The target is FBZ88_12322, a UPF0102 family protein from Nitrospirillum, and the sequence used here may cover just one domain of it.

Target sequence: MTRSERLARKTQKGRSGERLGRWAEAWCRLALRLKGYRVLASRCRTPAGEIDIVAARGDLLVIVEVKARPTEDLGHLAASLAQWRRLERAAGLYVAARPRLARHAVRFDLMIVRPRRWPLHRPDAWRPS

Starting design, a 93-residue minibinder: MSEEDAEILKDFIEDNGEPVADQFYTIIKLPKEKQEEIKKKKGVSDEDFENIKKQFKKLKKLRKEGKLPSEEELEEFAFAFMLVIMLYEALNE

Folding the sequences together gives this model.
Amino acid sequence: MTRSERLARKTQKGRSGERLGRWAEAWCRLALRLKGYRVLASRCRTPAGEIDIVAARGDLLVIVEVKARPTEDLGHLAASLAQWRRLERAAGLYVAARPRLARHAVRFDLMIVRPRRWPLHRPDAWRPS
Amino acid sequence: MSEEDAEILKDFIEDNGEPVADQFYTIIKLPKEKQEEIKKKKGVSDEDFENIKKQFKKLKKLRKEGKLPSEEELEEFAFAFMLVIMLYEALNE
Repeated sequence: MTRSERLARKTQKGRSGERLGRWAEAWCRLALRLKGYRVLASRCRTPAGEIDIVAARGDLLVIVEVKARPTEDLGHLAASLAQWRRLERAAGLYVAARPRLARHAVRFDLMIVRPRRWPLHRPDAWRPS
Repeated sequence: MSEEDAEILKDFIEDNGEPVADQFYTIIKLPKEKQEEIKKKKGVSDEDFENIKKQFKKLKKLRKEGKLPSEEELEEFAFAFMLVIMLYEALNE
């Protein structure tokens, strides 16, 4: 692992939880596309934070949080309330900048990536109150 | 893995096996320095790259024997296919 790669990993650690490498989000994008979603953005920065994947299917906009696990251990699957609230704010900013999305319903999904395993997809993992 | 996901993977492997195999054979015929360039560009380890060969051999054997892949085998094939697609895209960048 190069110095540059190690530094990039450290920069991402506190916000997204654990990440295994560059292919983890590509894996999730493939899974989403095979399920009929259109990937609109990856690692999308907003003033409220970064969104891992933005996807759509019909009039449904899906905001995806990707969590990578280094082993087959599934013991900690959930994002924190603080992480979901931040993602909700980021999604609001994303939609506000894009009038074509004004009528889309928004769903927040969790995807768990494990080594060489198909992503575990939890649709509607978070519902803002 | 859900039944829906397994069916999706079966279709993906069946529909894309020949085109992705052709892409991989194109890649391994490239000069070694070019192969290393695209592996580095996409973050593909030497271990994962060698595993692509193993997965295509295994898939060919299963088809010859008329056997269905297990869920674990489907996941491994799909992962190998994803890596080939990523590497092939790097050639066009």

The site on the target has two parts. A helical surface presents Arg22, Trp23, Ala26, Trp27, Leu30, Leu34 and Lys35, and a loop adds Pro115, Arg116, Arg117 and Trp118. These names always refer to the target, and every substitution is in the binder.

All structures and binding effects here are computed predictions, not measurements. Each round changes the working design, the best so far, and substitutions carry forward only where stated.

Round 1. Is predicted binding gained or reduced with D5Q, E47D and M86Y?

Result: Sharply reduced, with no reliable bound structure. Asp5, in the binder's first helix, had a salt bridge to Lys35 that neutral glutamine cannot make. Glu47 and Met86 only grazed Arg116 and Ala26, respectively. The three effects cannot be separated.

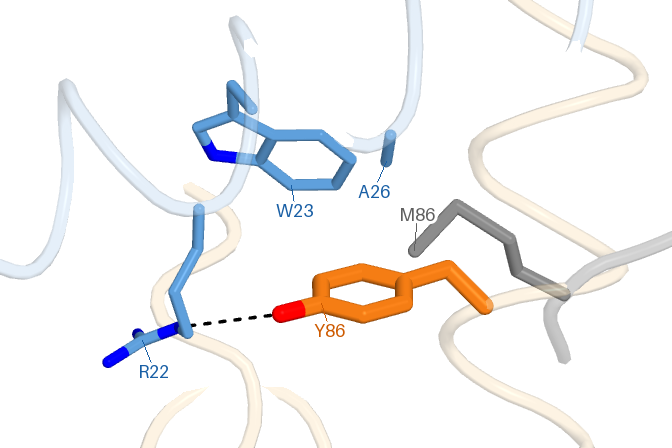
M86Y near the target's Arg22, Trp23 and Ala26, with the old side chain gray, the new one orange and target residues blue, as in all close-ups. In every panel, a dashed line is a polar contact in that particular model; the text goes by what most predictions agree on, which may be fewer bonds.

Round 2. Do E75P, E76Y and F79L push predicted affinity up or down?

Result: Far down, and the binder finds no convincing position. All three lie in its fourth helix. Glu75 formed a salt bridge with Arg117 and a hydrogen bond to the Trp118 backbone, Glu76 rested on Arg116, and Phe79 contacted Trp23, Trp27 and Arg116. Losing two acids and an aromatic ring probably hurts, and proline may also distort the helix.

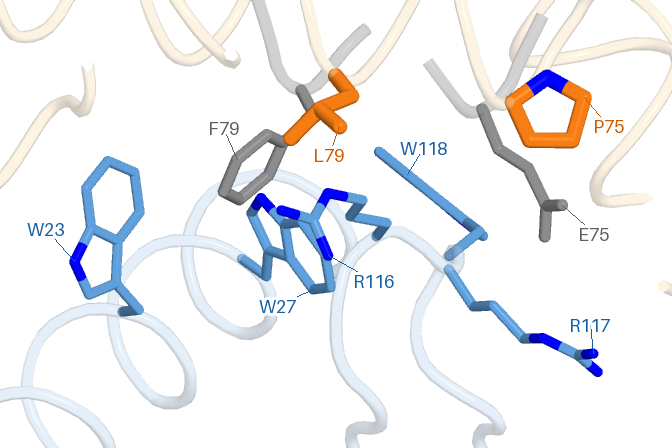
E75P and F79L with the target's Trp23, Trp27, Arg116, Arg117 and Trp118.

Round 3. Where does the D48R, E76K variant land relative to the working design?

Result: Far below it in predicted binding, with its placement uncertain. Asp48, in the third helix, paired with Arg116, which Glu76 also touched. Two positive charges there would plausibly repel the arginine.

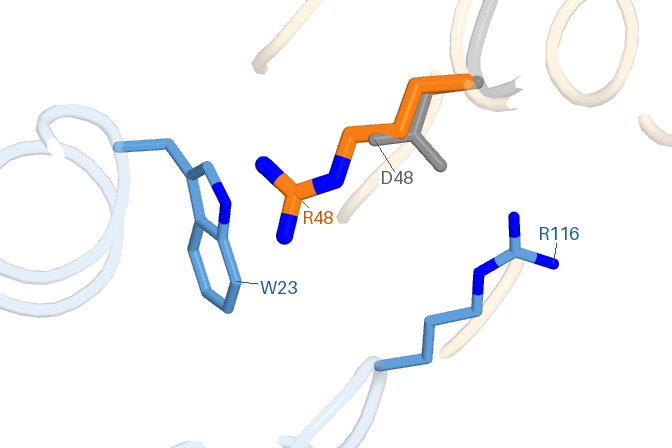
D48R overlaid on the earlier pose, near the target's Trp23 and Arg116.

Round 4. Are K40R, E47N and A78K a good or bad idea for binding?

Result: A bad idea; predicted binding drops steeply and no dependable complex emerges. Lys40 had no lasting target contact and Glu47 very little, but Ala78 sat against Trp27. A long, charged lysine may not fit there.

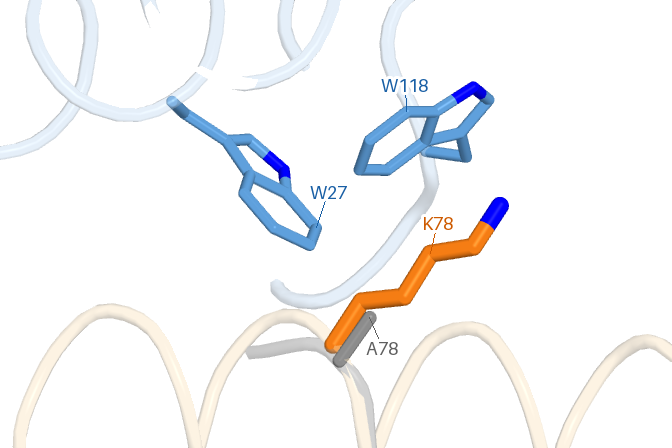
A78K overlaid on the earlier pose, near the target's Trp27 and Trp118.

Round 5. Is predicted binding gained or reduced with K34R and E75K?

Result: Greatly reduced, leaving the binding mode unresolved. The binder's Lys34 made no regular contact with the target. The likelier cause is E75K, which replaces the acidic partner of Arg117 with a like charge.

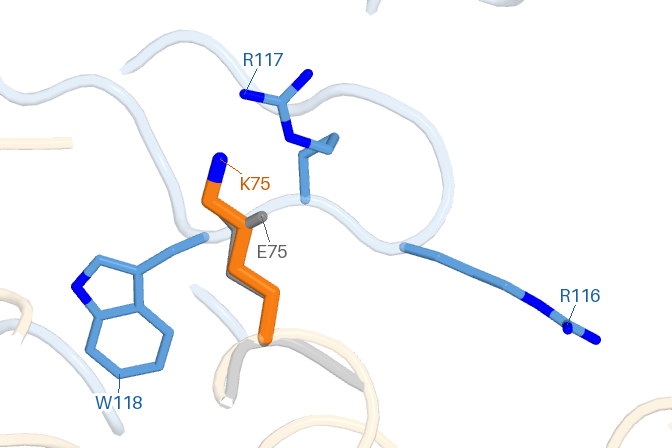
E75K overlaid on the earlier pose, with the target's Arg116, Arg117 and Trp118.

Round 6. Which way do E76W, A78Y and M82I push predicted affinity?

Result: Well down, with no trustworthy docking. Flexible Met82 reached Trp23, Ala26, Trp27 and Leu30, a spread that shorter, branched isoleucine may not match. Large rings at binder positions 76 and 78 could also crowd Arg116 and Trp27.

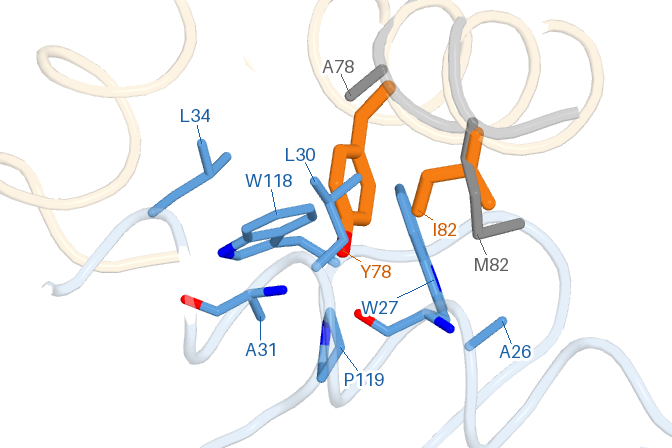
A78Y and M82I overlaid on the earlier pose, with target residues including Ala26, Trp27, Leu30 and Trp118.

Round 7. Where does the M1R, D5E, E47P variant land against the working design?

Result: Far below it in predicted binding, without a settled position. Met1 and Asp5 both lay against Trp118. Arginine adds charge there, glutamate lengthens the partner of Lys35, and proline may disturb the third helix. Any of these could contribute.

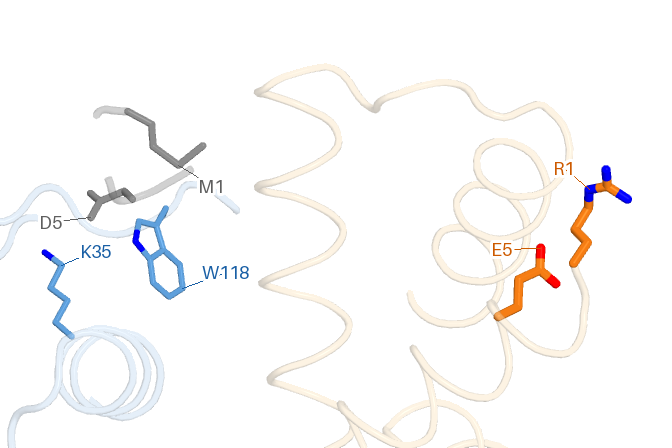
D5E and M1R overlaid on the earlier pose, near the target's Lys35 and Trp118.

Round 8. L9V, F12L and K40Q: good or bad for binding?

Result: Bad; predicted binding falls heavily and the complex is poorly defined. In the first helix, Leu9 touched Trp118, while Phe12 covered Leu30 and Leu34. Both replacements are hydrophobic but smaller, so they may leave gaps. Lys40 had no stable contact to lose.

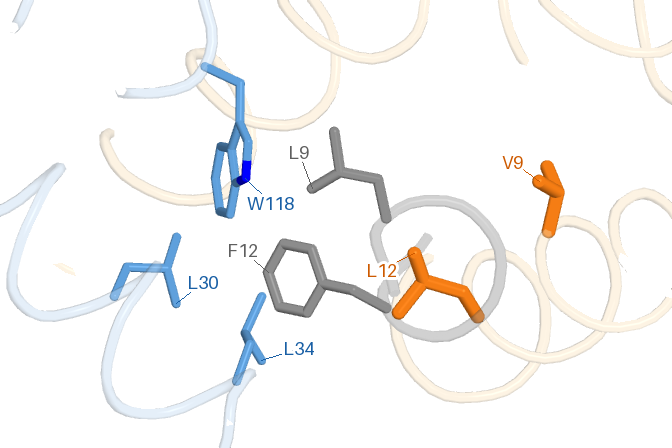
F12L and L9V overlaid on the earlier pose, with the target's Leu30, Leu34 and Trp118.

Round 9. Is predicted binding gained or reduced with D48F and A78G?

Result: Gained, and both substitutions enter the working design. Position 48 gives up its salt bridge to Arg116, and the new phenylalanine lies against Trp23 and Pro115, whose rings suit an aromatic partner. Where Ala78 pressed on Trp27, glycine only brushes Trp27 and Leu30. The binder also shifts. New packing and extra room may both help, but neither substitution is tested alone.

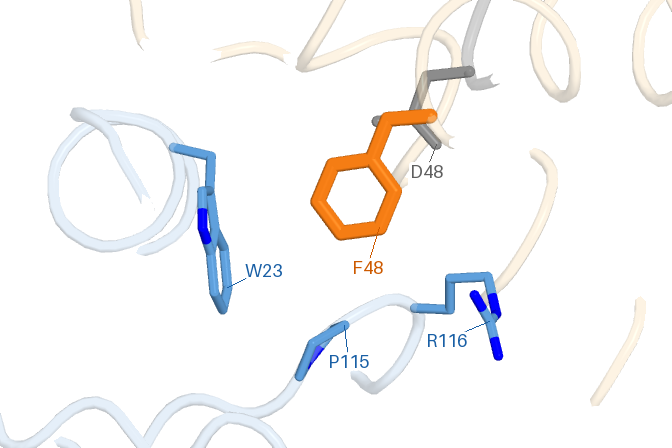
D48F with the target's Trp23, Pro115 and Arg116.

Round 10. Do F56L and M82V move predicted affinity up or down?

Result: Down, by a wide margin. Val82 keeps Ala26, Trp27 and Leu30 but loses methionine's contact with Trp23, and the binder moves. As with isoleucine, reach may be lacking. Position 56 has no consistent target contact either way, though shrinking it could affect the binder's fold.

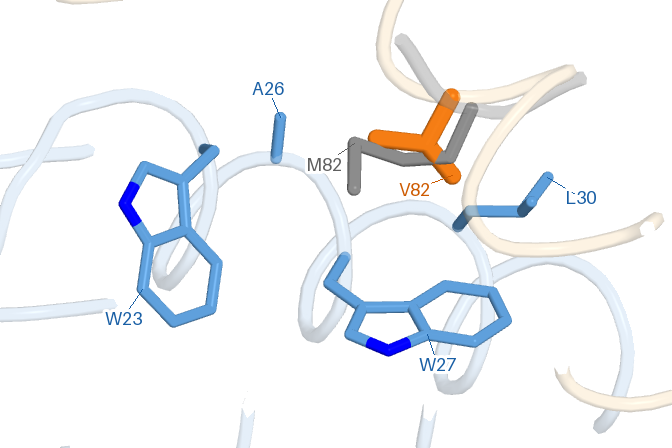
M82V with the target's Trp23, Ala26, Trp27 and Leu30.

Round 11. Where does the L83F, M86Y variant land relative to the working design?

Result: Far below it in predicted binding. Leu83 only skimmed Trp23, whereas phenylalanine meets both Trp23 and Trp27. Tyr86 retains methionine's contacts with Trp23 and Ala26. However, the binder shifts, Glu75 stops packing against Arg117, and Met82 leaves Trp23. The added bulk seems to displace more useful contacts.

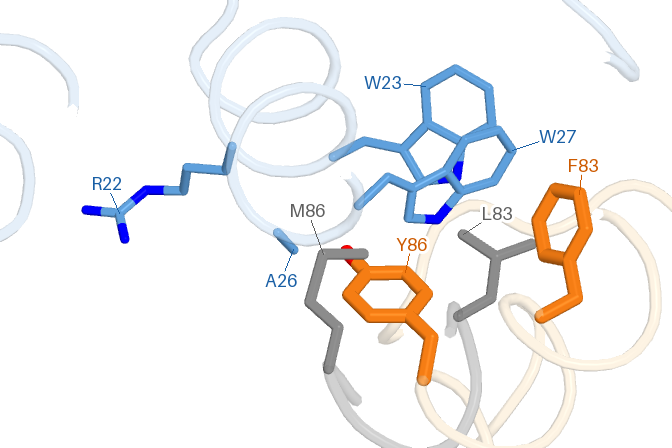
M86Y and L83F with the target's Arg22, Trp23, Ala26 and Trp27.

Round 12. Are E47G, E76R and F79W a good or bad idea for binding?

Result: A bad idea; predicted binding plunges and no clear arrangement is found. Glu76 now has a salt bridge to Arg116, which arginine would turn into repulsion. Tryptophan may overfill the space Phe79 occupies among Trp23, Trp27, Pro115 and Arg116. Glycine could also loosen the third helix.

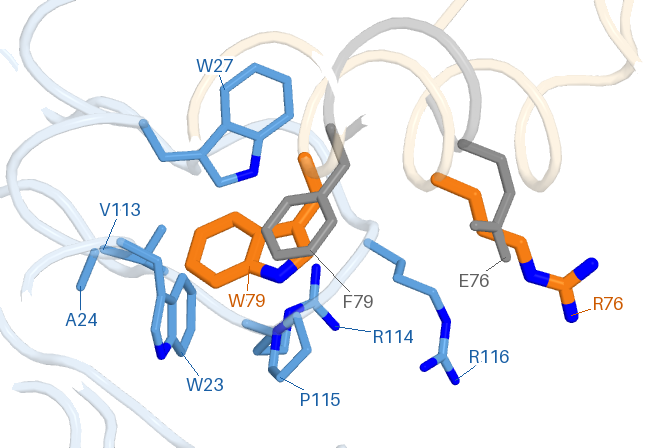
F79W and E76R overlaid on the earlier pose, with target residues including Trp23, Trp27, Pro115 and Arg116.

Round 13. Is predicted binding gained or reduced with M1L, K42L and E76M?

Result: Much reduced, with no secure placement. K42L removes a positive charge close to Arg22, which might have been expected to help. But E76M removes the acid paired with Arg116, and M1L reshapes a contact with Trp118. Those costs may dominate.

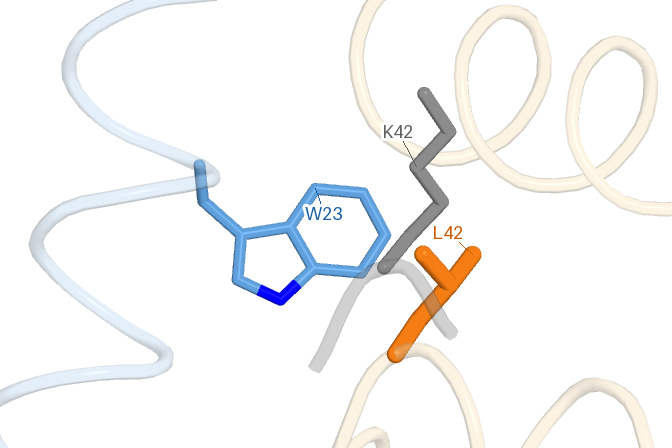
K42L near the target's Trp23.

Round 14. Do I8R, G17A and F24Y push predicted affinity up or down?

Result: Up, and all three join the working design. Ile8 touched Leu34, while the longer arginine lies against both Leu34 and Lys35, presumably through its hydrocarbon stem. Elsewhere, the binder's Lys42 and Met86 gain packing against Arg22. Positions 17 and 24 make no steady target contact before or after, although alanine may stiffen the first helix. The credit belongs to the set.

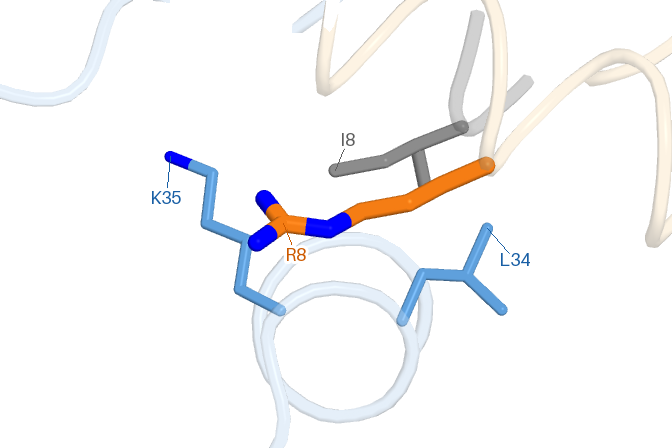
I8R with the target's Leu34 and Lys35.

Round 15. Where does the E75W, E76F variant land against the working design?

Result: Far below it in predicted binding, with no credible bound structure. Aromatic rings can stack against arginines, but these replace the acids beside Arg116 and Arg117. Neither can reproduce the salt bridge of Glu75, and their bulk may obstruct the loop.

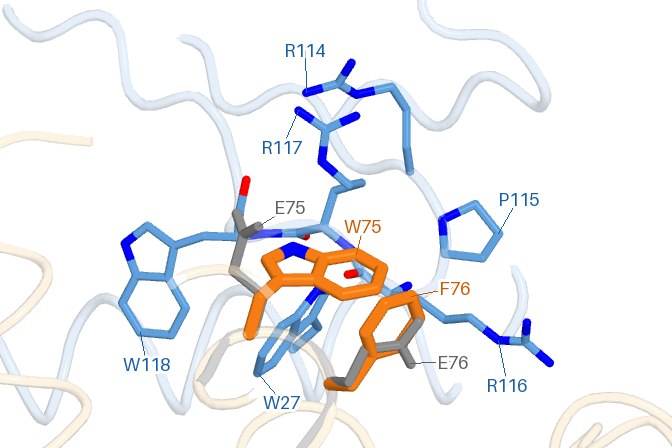
E75W and E76F overlaid on the earlier pose, with the target's Trp27 and Arg114 through Trp118.

Round 16. G78K and F79Y: good or bad for binding?

Result: Bad; predicted binding drops sharply and the docking is uncertain. Lysine again brings length and charge beside Trp27, where glycine needed almost no room. Tyrosine adds a hydroxyl that may be hard to accommodate among the close neighbors of Phe79.

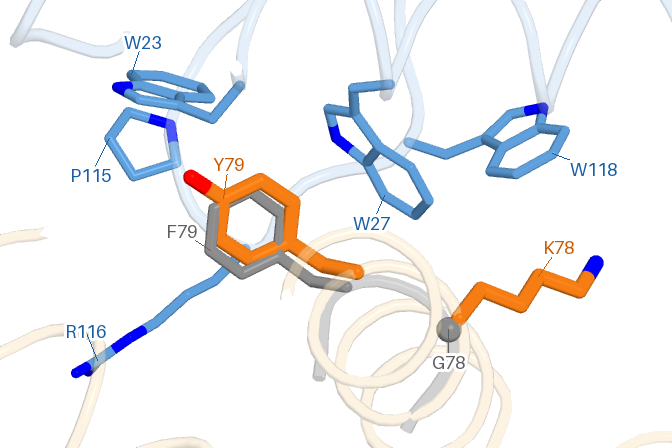
F79Y and G78K overlaid on the earlier pose, with the target's Trp23, Trp27, Pro115, Arg116 and Trp118.

Round 17. Is predicted binding gained or reduced with M1V and G43F?

Result: Strongly reduced, without a well-defined complex. Valine may fall short of Trp118, which Met1 reached. Gly43, in a binder loop, lightly touched Trp23, and phenylalanine could crowd that spot or strain the turn.

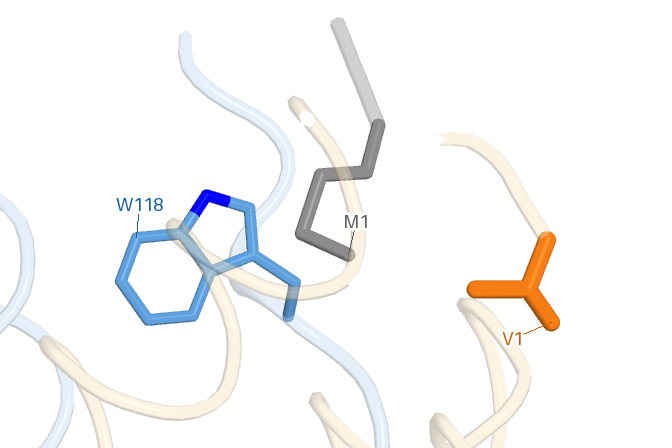
M1V overlaid on the earlier pose, beside the target's Trp118.

Round 18. Do K41R and E76D push predicted affinity up or down?

Result: Neither direction, it seems, so the working design stays. Lys41 has no regular target contact at this stage, while Arg41 makes a backbone hydrogen bond with Arg22. Asp76 trades packing against Arg116 for a salt bridge with Arg117. Both substitutions preserve charge, which may explain why they are tolerated.

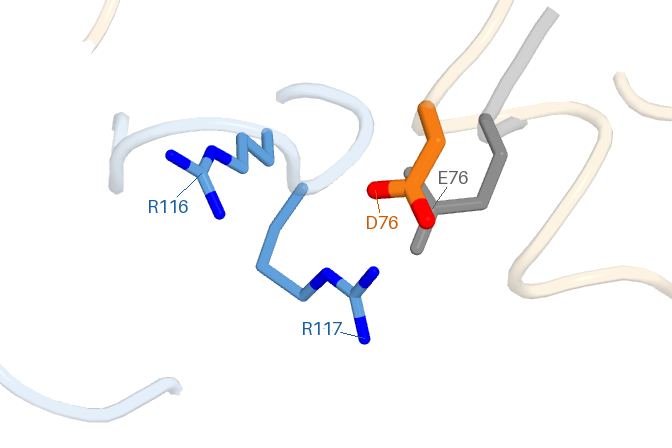
E76D with the target's Arg116 and Arg117.

Round 19. Where does the R8M, G78Y variant land relative to the working design?

Result: Far below it in predicted binding. Met8 keeps Lys35 but loses Leu34. Tyr78 hydrogen-bonds to the Trp27 backbone and contacts Leu30 and Trp118. Yet Phe79 and Met82 both lose Trp23, and Lys42 stops packing on Arg22. The large ring may wedge the fourth helix away from the target.

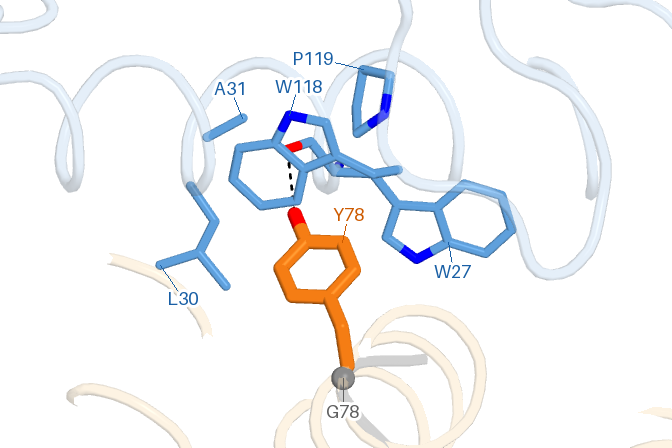
G78Y, with the earlier binder overlaid on the new pose, near target residues including Trp27, Leu30 and Trp118.

The best design overall comes from round 14 and carries I8R, G17A, F24Y, D48F and A78G. Its predicted binding is far better than that of the start, and its interface is modelled with confidence.

Final sequence: MSEEDAERLKDFIEDNAEPVADQYYTIIKLPKEKQEEIKKKKGVSDEFFENIKKQFKKLKKLRKEGKLPSEEELEEFGFAFMLVIMLYEALNE

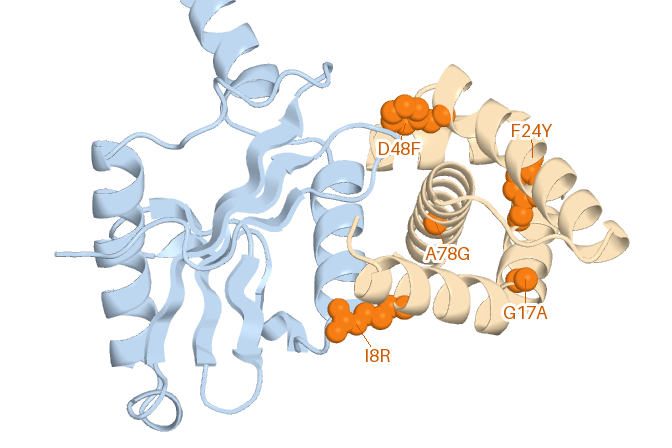
The final complex, with the target pale blue, the binder pale orange and side chains that differ from the start as orange spheres.

The predictions favor a close hydrophobic fit around the target's Trp23 and Trp27, supplied by the binder's Phe48, Phe79, Met82 and Met86, with a very small residue at position 78. Beside the target's Arg116 and Arg117 they favor acids: glutamate at binder position 75, glutamate or aspartate at 76, and Glu47, which pairs with Arg116 in the final model. The binder's Met1, Asp5 and Leu9 gather around Trp118, Phe12 covers Leu30 and Leu34, and the long Arg8 spans Leu34 and Lys35.

The predictions disfavor positive or bulky residues at binder positions 75, 76 and 78, short branched ones at 82, leucine or larger rings at 79, and added bulk at 83 and 86 together. Because every round combines substitutions, these preferences are inferences. They suggest that a new contact pays off only if the packing on Trp23 and the acids beside the arginine loop stay in place.